# Varying a minibinder against a PIN domain protein

The target is a PIN domain-containing protein from Candidatus Roizmanbacteria.

Target sequence: MKSYFIDTNYFLRLLLKDEERQFNEVYLTFQQAVNQEIKIFTSTIVFFEIYWVLSSFYKKDKLKIIEYLKKILKMDFLEIENRFILRETINIFEKHNLDLEDCFNISYANNLNADKFSTFDKKINSLLSNI

Starting binder: QEEYIEANVSAILTRLRRARREGNPDEEAADAAEQAVRYYQLFSLIFEEDELNEVQRLLERRIEESGPEVLELYRRFLAQ

Computed backbone of the complex, before any changes:
Amino acid sequence: MKSYFIDTNYFLRLLLKDEERQFNEVYLTFQQAVNQEIKIFTSTIVFFEIYWVLSSFYKKDKLKIIEYLKKILKMDFLEIENRFILRETINIFEKHNLDLEDCFNISYANNLNADKFSTFDKKINSLLSNI
Amino acid sequence: QEEYIEANVSAILTRLRRARREGNPDEEAADAAEQAVRYYQLFSLIFEEDELNEVQRLLERRIEESGPEVLELYRRFLAQ
């Protein structure tokens, strides 16, 4: 079975529906994966870029983008690098006023049993002292 | 505009009918239900909540045409 990498713009075409030809091409690709004709996968970097582009360029609010990212995480036919850590990342991000990257690093450090999260960030130190 | 919901659901259901006809009924029912869940996951990314409710009703109706057993499995898999 052939394996295709899915970049940020492929996801954006589905979410925004802003270009009909590219939307149709992306939809057919995802349909092939749903039908188990191909495997599709993406990276942690793409996951972050989706947030950044939707926030900074398209001005979507945080809760809407979290909704989109949760839906991407639910797609079992899509392989996602660090899926479990990214689910935890989204949960932290939804509850706290931290950058998405900080939420990922907290989850990543916890999953690797770090004895200390070394930072100068007072928000992060405050969060971790309440655990 | 309406995202051509009916056309997309109809194309999906042709594949579900084909799966029902072709194999071991118990394994084919589970496979059909899993495929239907994957389509719902894709649709949940594409459609907003009010459109998605209509998509789900159409999808469940067509799944039930494949068998009530398939619909029951779909609902169980989706709920987890």

All structures and binding effects here are computed from a model's assessment of the interface, and none is measured.

## 1. R15L/L45I

What happens when binder Arg15 (helix 1) becomes leucine and Leu45 (helix 2) becomes isoleucine?

Result: This is a far poorer predicted binder, so the starting design remains the template, the best design so far. Position 15 loses its contact with target Asn35 and its salt bridge to Glu37. Leu45 lay among target Leu14, Leu15, Ile72 and Met75, whereas Ile45 meets Lys71, Lys74 and Met75, and the binder shifts. Leaving the hydrophobic leucines may be costly, though neither substitution is tested alone.

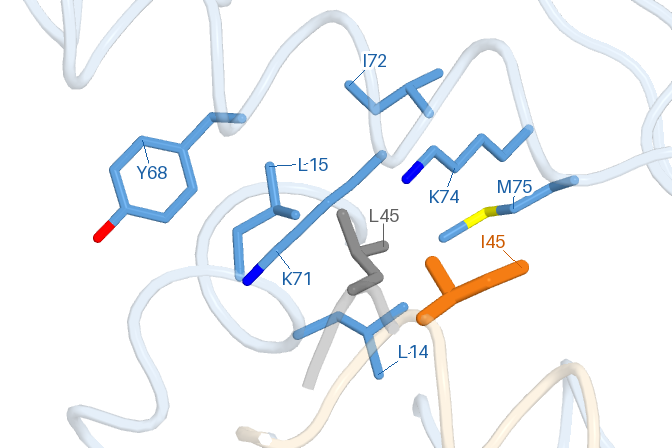
L45I near target Leu14, Leu15, Ile72 and Met75, with the old side chain gray, the new one orange and target residues blue. In every panel, a dashed line is a polar contact in that particular model; the text counts only contacts that most of the models share.

## 2. R15K/R38L

What do lysine at binder position 15 and leucine at 38, in helix 2, do?

Result: Predicted binding is essentially unchanged, and the template stays. Lys15 gives up target Asn35 and Glu37 and only grazes Gln36. Leu38 cannot make arginine's hydrogen bond to the target's Val34 backbone, but still rests against Val34 and Phe77. New hydrogen bonds elsewhere may compensate.

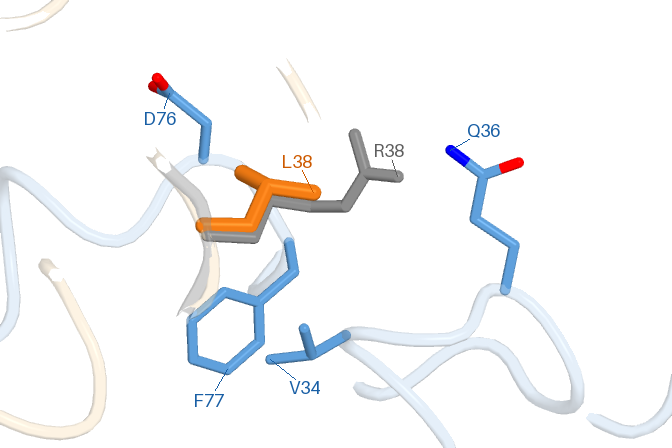
R38L beside target Val34, Gln36, Asp76 and Phe77.

## 3. N8G/S44A

How does the binder fare with glycine for Asn8 (helix 1) and alanine for Ser44 (helix 2)?

Result: The predicted effect is positive, and this variant becomes the template. Asn8 only brushed target Tyr27, and Gly8 has no lasting contact. Ala44 retains serine's backbone hydrogen bond to target Lys71. Binder Tyr4, Arg15 and Tyr39 gain hydrogen bonds to target Asn24, the Asn35 backbone and Gln31, respectively. Smaller side chains may let the helices settle, but the credit cannot be divided.

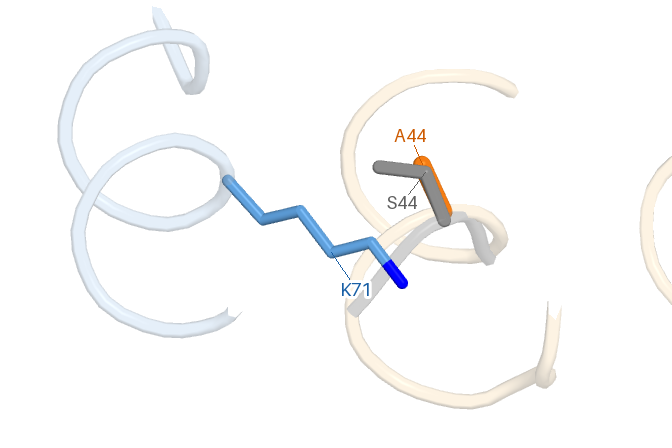
S44A beside target Lys71.

## 4. F43E/A44I

What follows from placing glutamate and isoleucine at positions 43 and 44 of binder helix 2?

Result: The pair is predicted to destabilize the complex greatly and is dropped. Phe43 scarcely reached target Tyr27, while Glu43 hydrogen-bonds to it. Ile44 keeps the backbone bond to target Lys71 and adds packing there, but binder Tyr39 loses its bond to target Gln31. Partly burying a charge or fitting in a branched side chain could outweigh the new contacts.

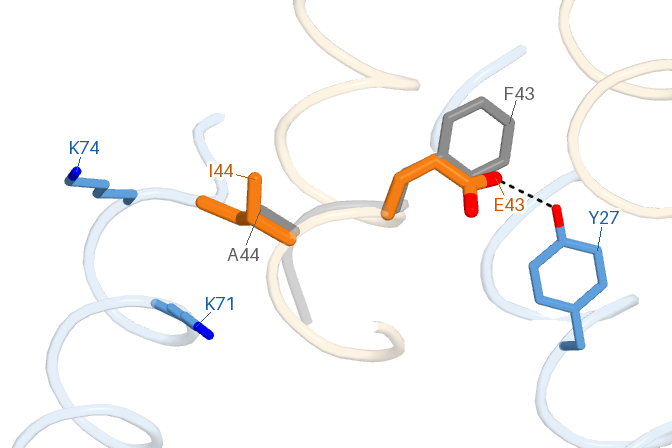
F43E and A44I with target Tyr27, Lys71 and Lys74.

## 5. R38S

What is the effect of shortening binder Arg38 to serine?

Result: The predicted effect is neutral, so the template keeps arginine. Ser38 still touches target Val34 and Phe77, without the Gln36 contact or the hydrogen bond to the Val34 backbone. Arginine's length and charge appear dispensable here.

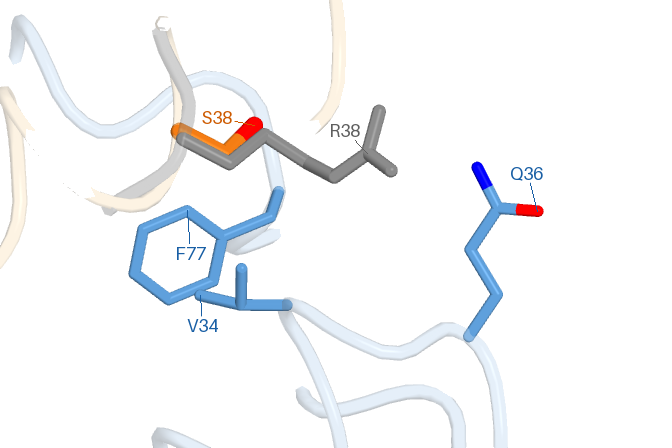
R38S beside target Val34, Gln36 and Phe77.

## 6. Q1M/A7E/L13R

What about methionine at the binder's first position, with glutamate at 7 and arginine at 13 in helix 1?

Result: This variant is a better predicted binder and takes over as the template. Positions 1 and 13 have no stable target contact before or after. Ala7 grazed target Gln31, and Glu7 grazes Tyr27 too. Binder Glu49 gains a salt bridge to target Lys71, while the recent hydrogen bonds from Tyr4 and Arg15 disappear. The benefit may be indirect and cannot be assigned to one substitution.

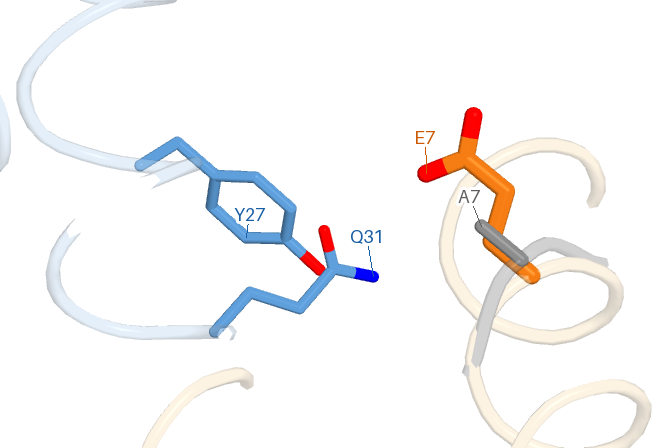
A7E near target Tyr27 and Gln31.

## 7. E28G

How does glycine in place of Glu28, in binder helix 2, affect the design?

Result: It is expected to help and joins the template. Neither residue holds a contact with the target, although binder Arg15 regains its hydrogen bond to the target's Asn35 backbone. Glycine's flexibility might let the helices adjust, but the contacts offer no firm explanation.

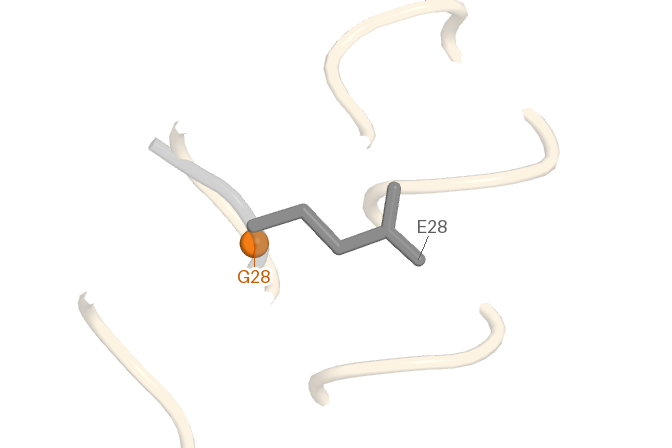
E28G, with no target residue near enough to draw.

## 8. P68G

What does exchanging Pro68 for glycine in binder helix 4 do?

Result: Predicted binding holds level, and proline stays. Neither the rigid proline nor the flexible glycine engages the target, which probably explains the indifference.

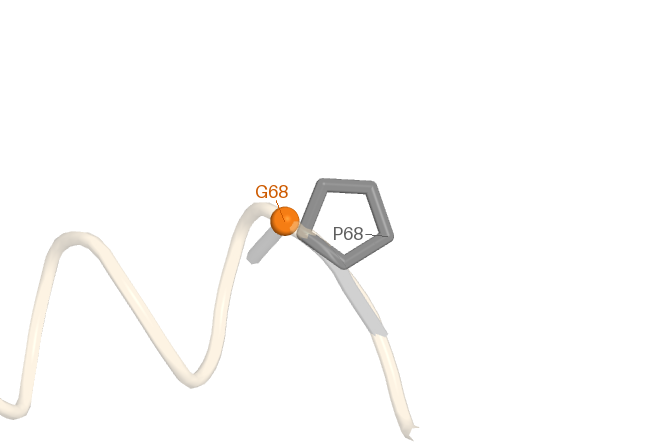
P68G, with no target residue within drawing range.

## 9. R15V

What happens when binder Arg15 alone becomes valine?

Result: The variant is about equal in predicted binding and is not adopted. Valine cannot supply the hydrogen bond to the target's Asn35 backbone, and the salt bridge from binder Glu49 to target Lys71 also goes. Binder Glu7, Gln35 and Arg38 form new hydrogen bonds, so these polar links seem interchangeable. This also hints that losing Arg15 was not the main problem in variant 1.

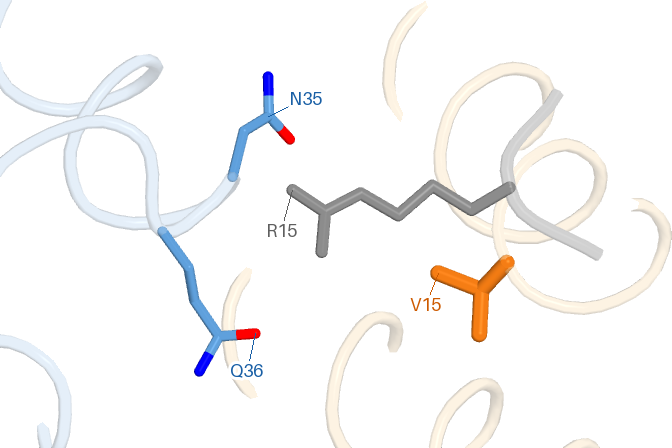
R15V near target Asn35 and Gln36.

## 10. Y4L

How does leucine compare with Tyr4 in binder helix 1?

Result: Leucine is expected to hurt, so tyrosine remains. Both lie against target Tyr27, and binder Phe43 now joins them. The contacts alone do not explain the decline, though the shorter leucine may cover the target's ring less well.

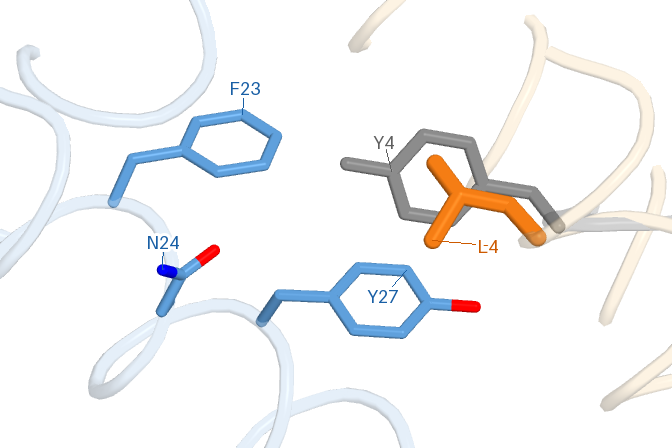
Y4L beside target Phe23, Asn24 and Tyr27.

## 11. E7H/L45E

What comes of histidine at binder position 7 together with glutamate at 45?

Result: The predicted effect is strongly negative, and the template is retained. The model cannot place this binder reliably, so its new contacts are unknown. Glu7 was marginal to the interface, whereas Leu45 nestled against target Leu14, Leu15, Lys71 and Met75. Putting a charge into that largely hydrophobic patch is the likelier cause.

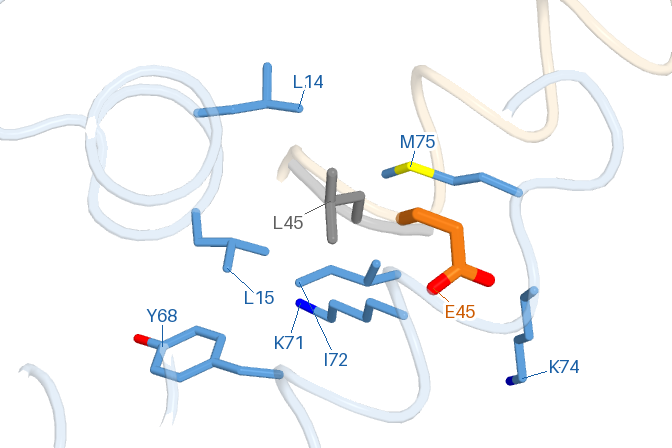
L45E with target residues including Leu14, Leu15, Lys71 and Met75.

## 12. Y4D/Q41N/F43H

How does the design respond to aspartate at 4, with asparagine at 41 and histidine at 43 in helix 2?

Result: Together they give a much poorer predicted binder, which is set aside. Asp4 and His43 both hydrogen-bond to target Tyr27. Gln41 bonded to the target's Lys74 backbone and Asp76 and lay against Met75, but the shorter Asn41 reaches only Lys74. Binder Tyr39 also loses its bonds to target Gln31 and Asn35. Any of the substitutions could contribute, and, as in variant 4, new bonds to Tyr27 do not make up the loss.

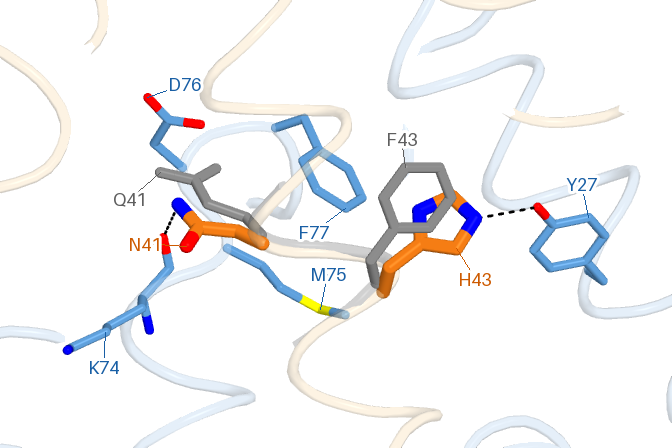
Q41N and F43H with target Tyr27, Lys74, Met75, Asp76 and Phe77.

## 13. Y4S

What does serine alone do at binder position 4?

Result: It is predicted to destabilize the complex severely, and Tyr4 stays. Serine hardly reaches target Tyr27, against which tyrosine rested. Farther off, binder Gln41 and Glu49 lose their packing on target Lys74 and salt bridge to Lys71, respectively. The larger penalty than with leucine suggests that this position needs reach.

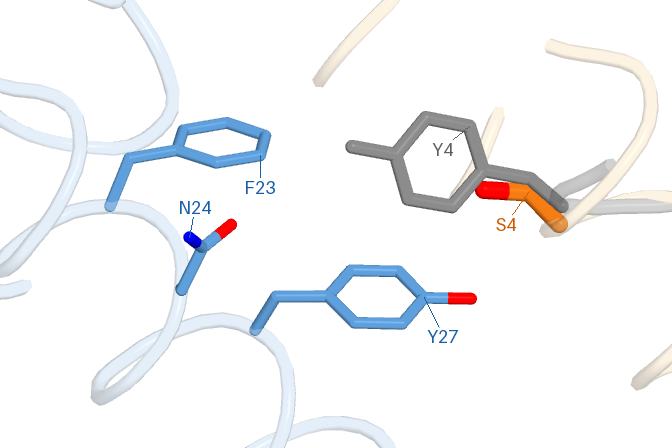
Y4S beside target Phe23, Asn24 and Tyr27.

## 14. Y4K/L45V

What happens with lysine at binder position 4 and valine at 45?

Result: The prediction shows no real change, leaving the template in place. Lys4 keeps target Tyr27 and adds Phe23, so a long carbon chain may stand in for a ring. Val45 loses target Leu15 but, unlike Ile45 earlier, holds Leu14 along with Lys71 and Met75. Each substitution may be tolerated, or one may offset the other.

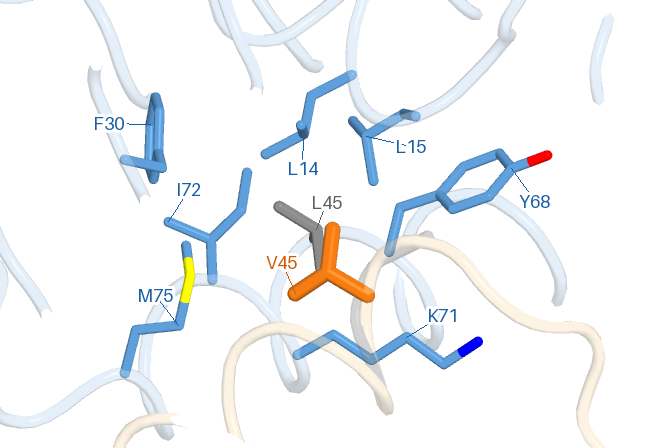
L45V with target residues including Leu14, Leu15, Lys71 and Met75.

## 15. L42W/L45Y

What do tryptophan and tyrosine do in place of Leu42 and Leu45 in binder helix 2?

Result: They are expected to hurt badly and are not kept. No dependable binding arrangement emerges. In the template, Leu42 fits against target Tyr27, Phe30, Val34 and Phe77, and Leu45 fills the neighboring patch. One or both rings are probably too bulky for these sites.

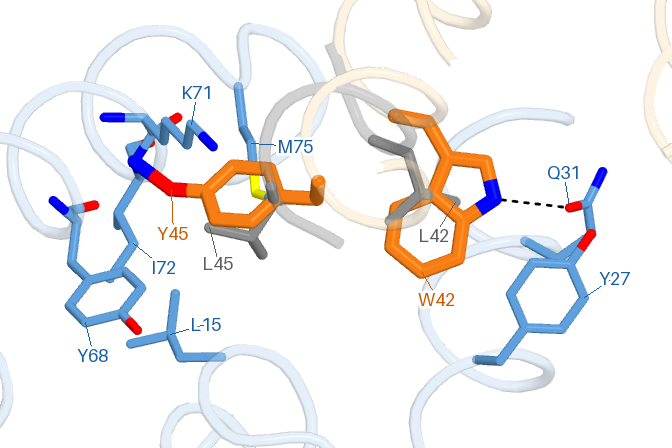
L42W and L45Y with target residues including Leu15, Tyr27, Ile72 and Met75.

## 16. A44N

How does asparagine compare with alanine at binder position 44?

Result: The predicted effect is negligible, so alanine stays. The hydrogen bond to target Lys71 persists, as it does with serine and isoleucine, because it uses the binder's backbone.

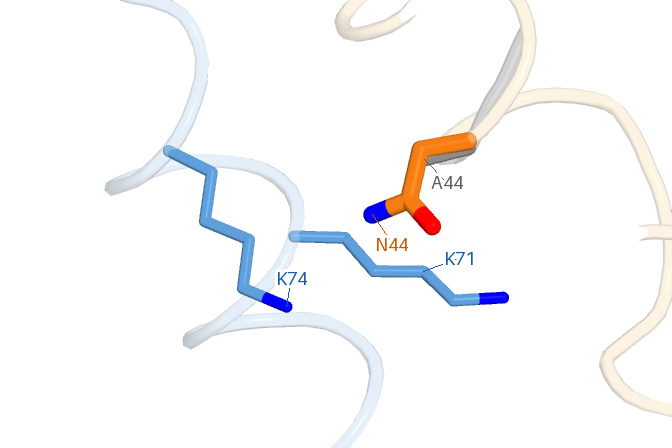
A44N beside target Lys71 and Lys74.

## What the target asks of a binder

The best design is variant 7, which carries Q1M/A7E/N8G/L13R/E28G/S44A. It is a far better predicted binder than the start, with a confidently modelled interface.

Final sequence: MEEYIEEGVSAIRTRLRRARREGNPDEGAADAAEQAVRYYQLFALIFEEDELNEVQRLLERRIEESGPEVLELYRRFLAQ

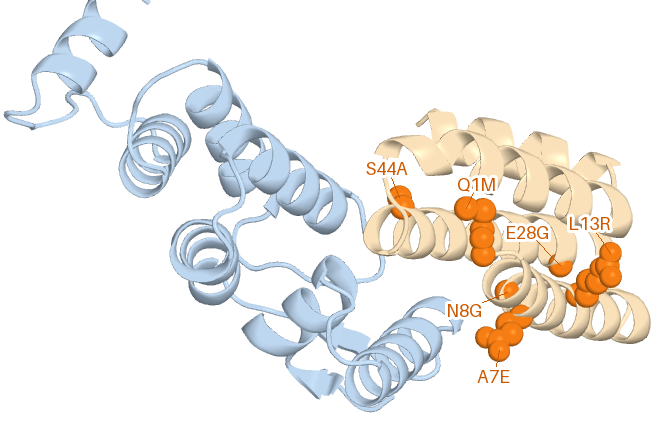
The final complex, with the target pale blue, the binder pale orange and side chains that differ from the start as orange spheres.

The predictions favor a hydrophobic core of medium-sized side chains on binder helix 2. Leu42 covers target Tyr27, Phe30, Val34 and Phe77, and Leu45 covers Leu14, Leu15 and Met75. Ile46, never varied, meets target Leu14, Phe23 and Tyr27. Binder position 4 does best with a large or long side chain against target Tyr27: tyrosine, or possibly lysine.

Around this core, the favored design keeps Tyr39 bonded to target Gln31 and Asn35, and Gln41 reaching Lys74 and Asp76, though neither is tested alone. Binder positions 15, 38 and 44 are more forgiving, and the predicted gains come from changes outside the core.

The predictions argue against short side chains at position 4. Less certainly, since these come in combinations, they disfavor glutamate or isoleucine at 45, large rings at 42 and 45, and polar replacements for Phe43.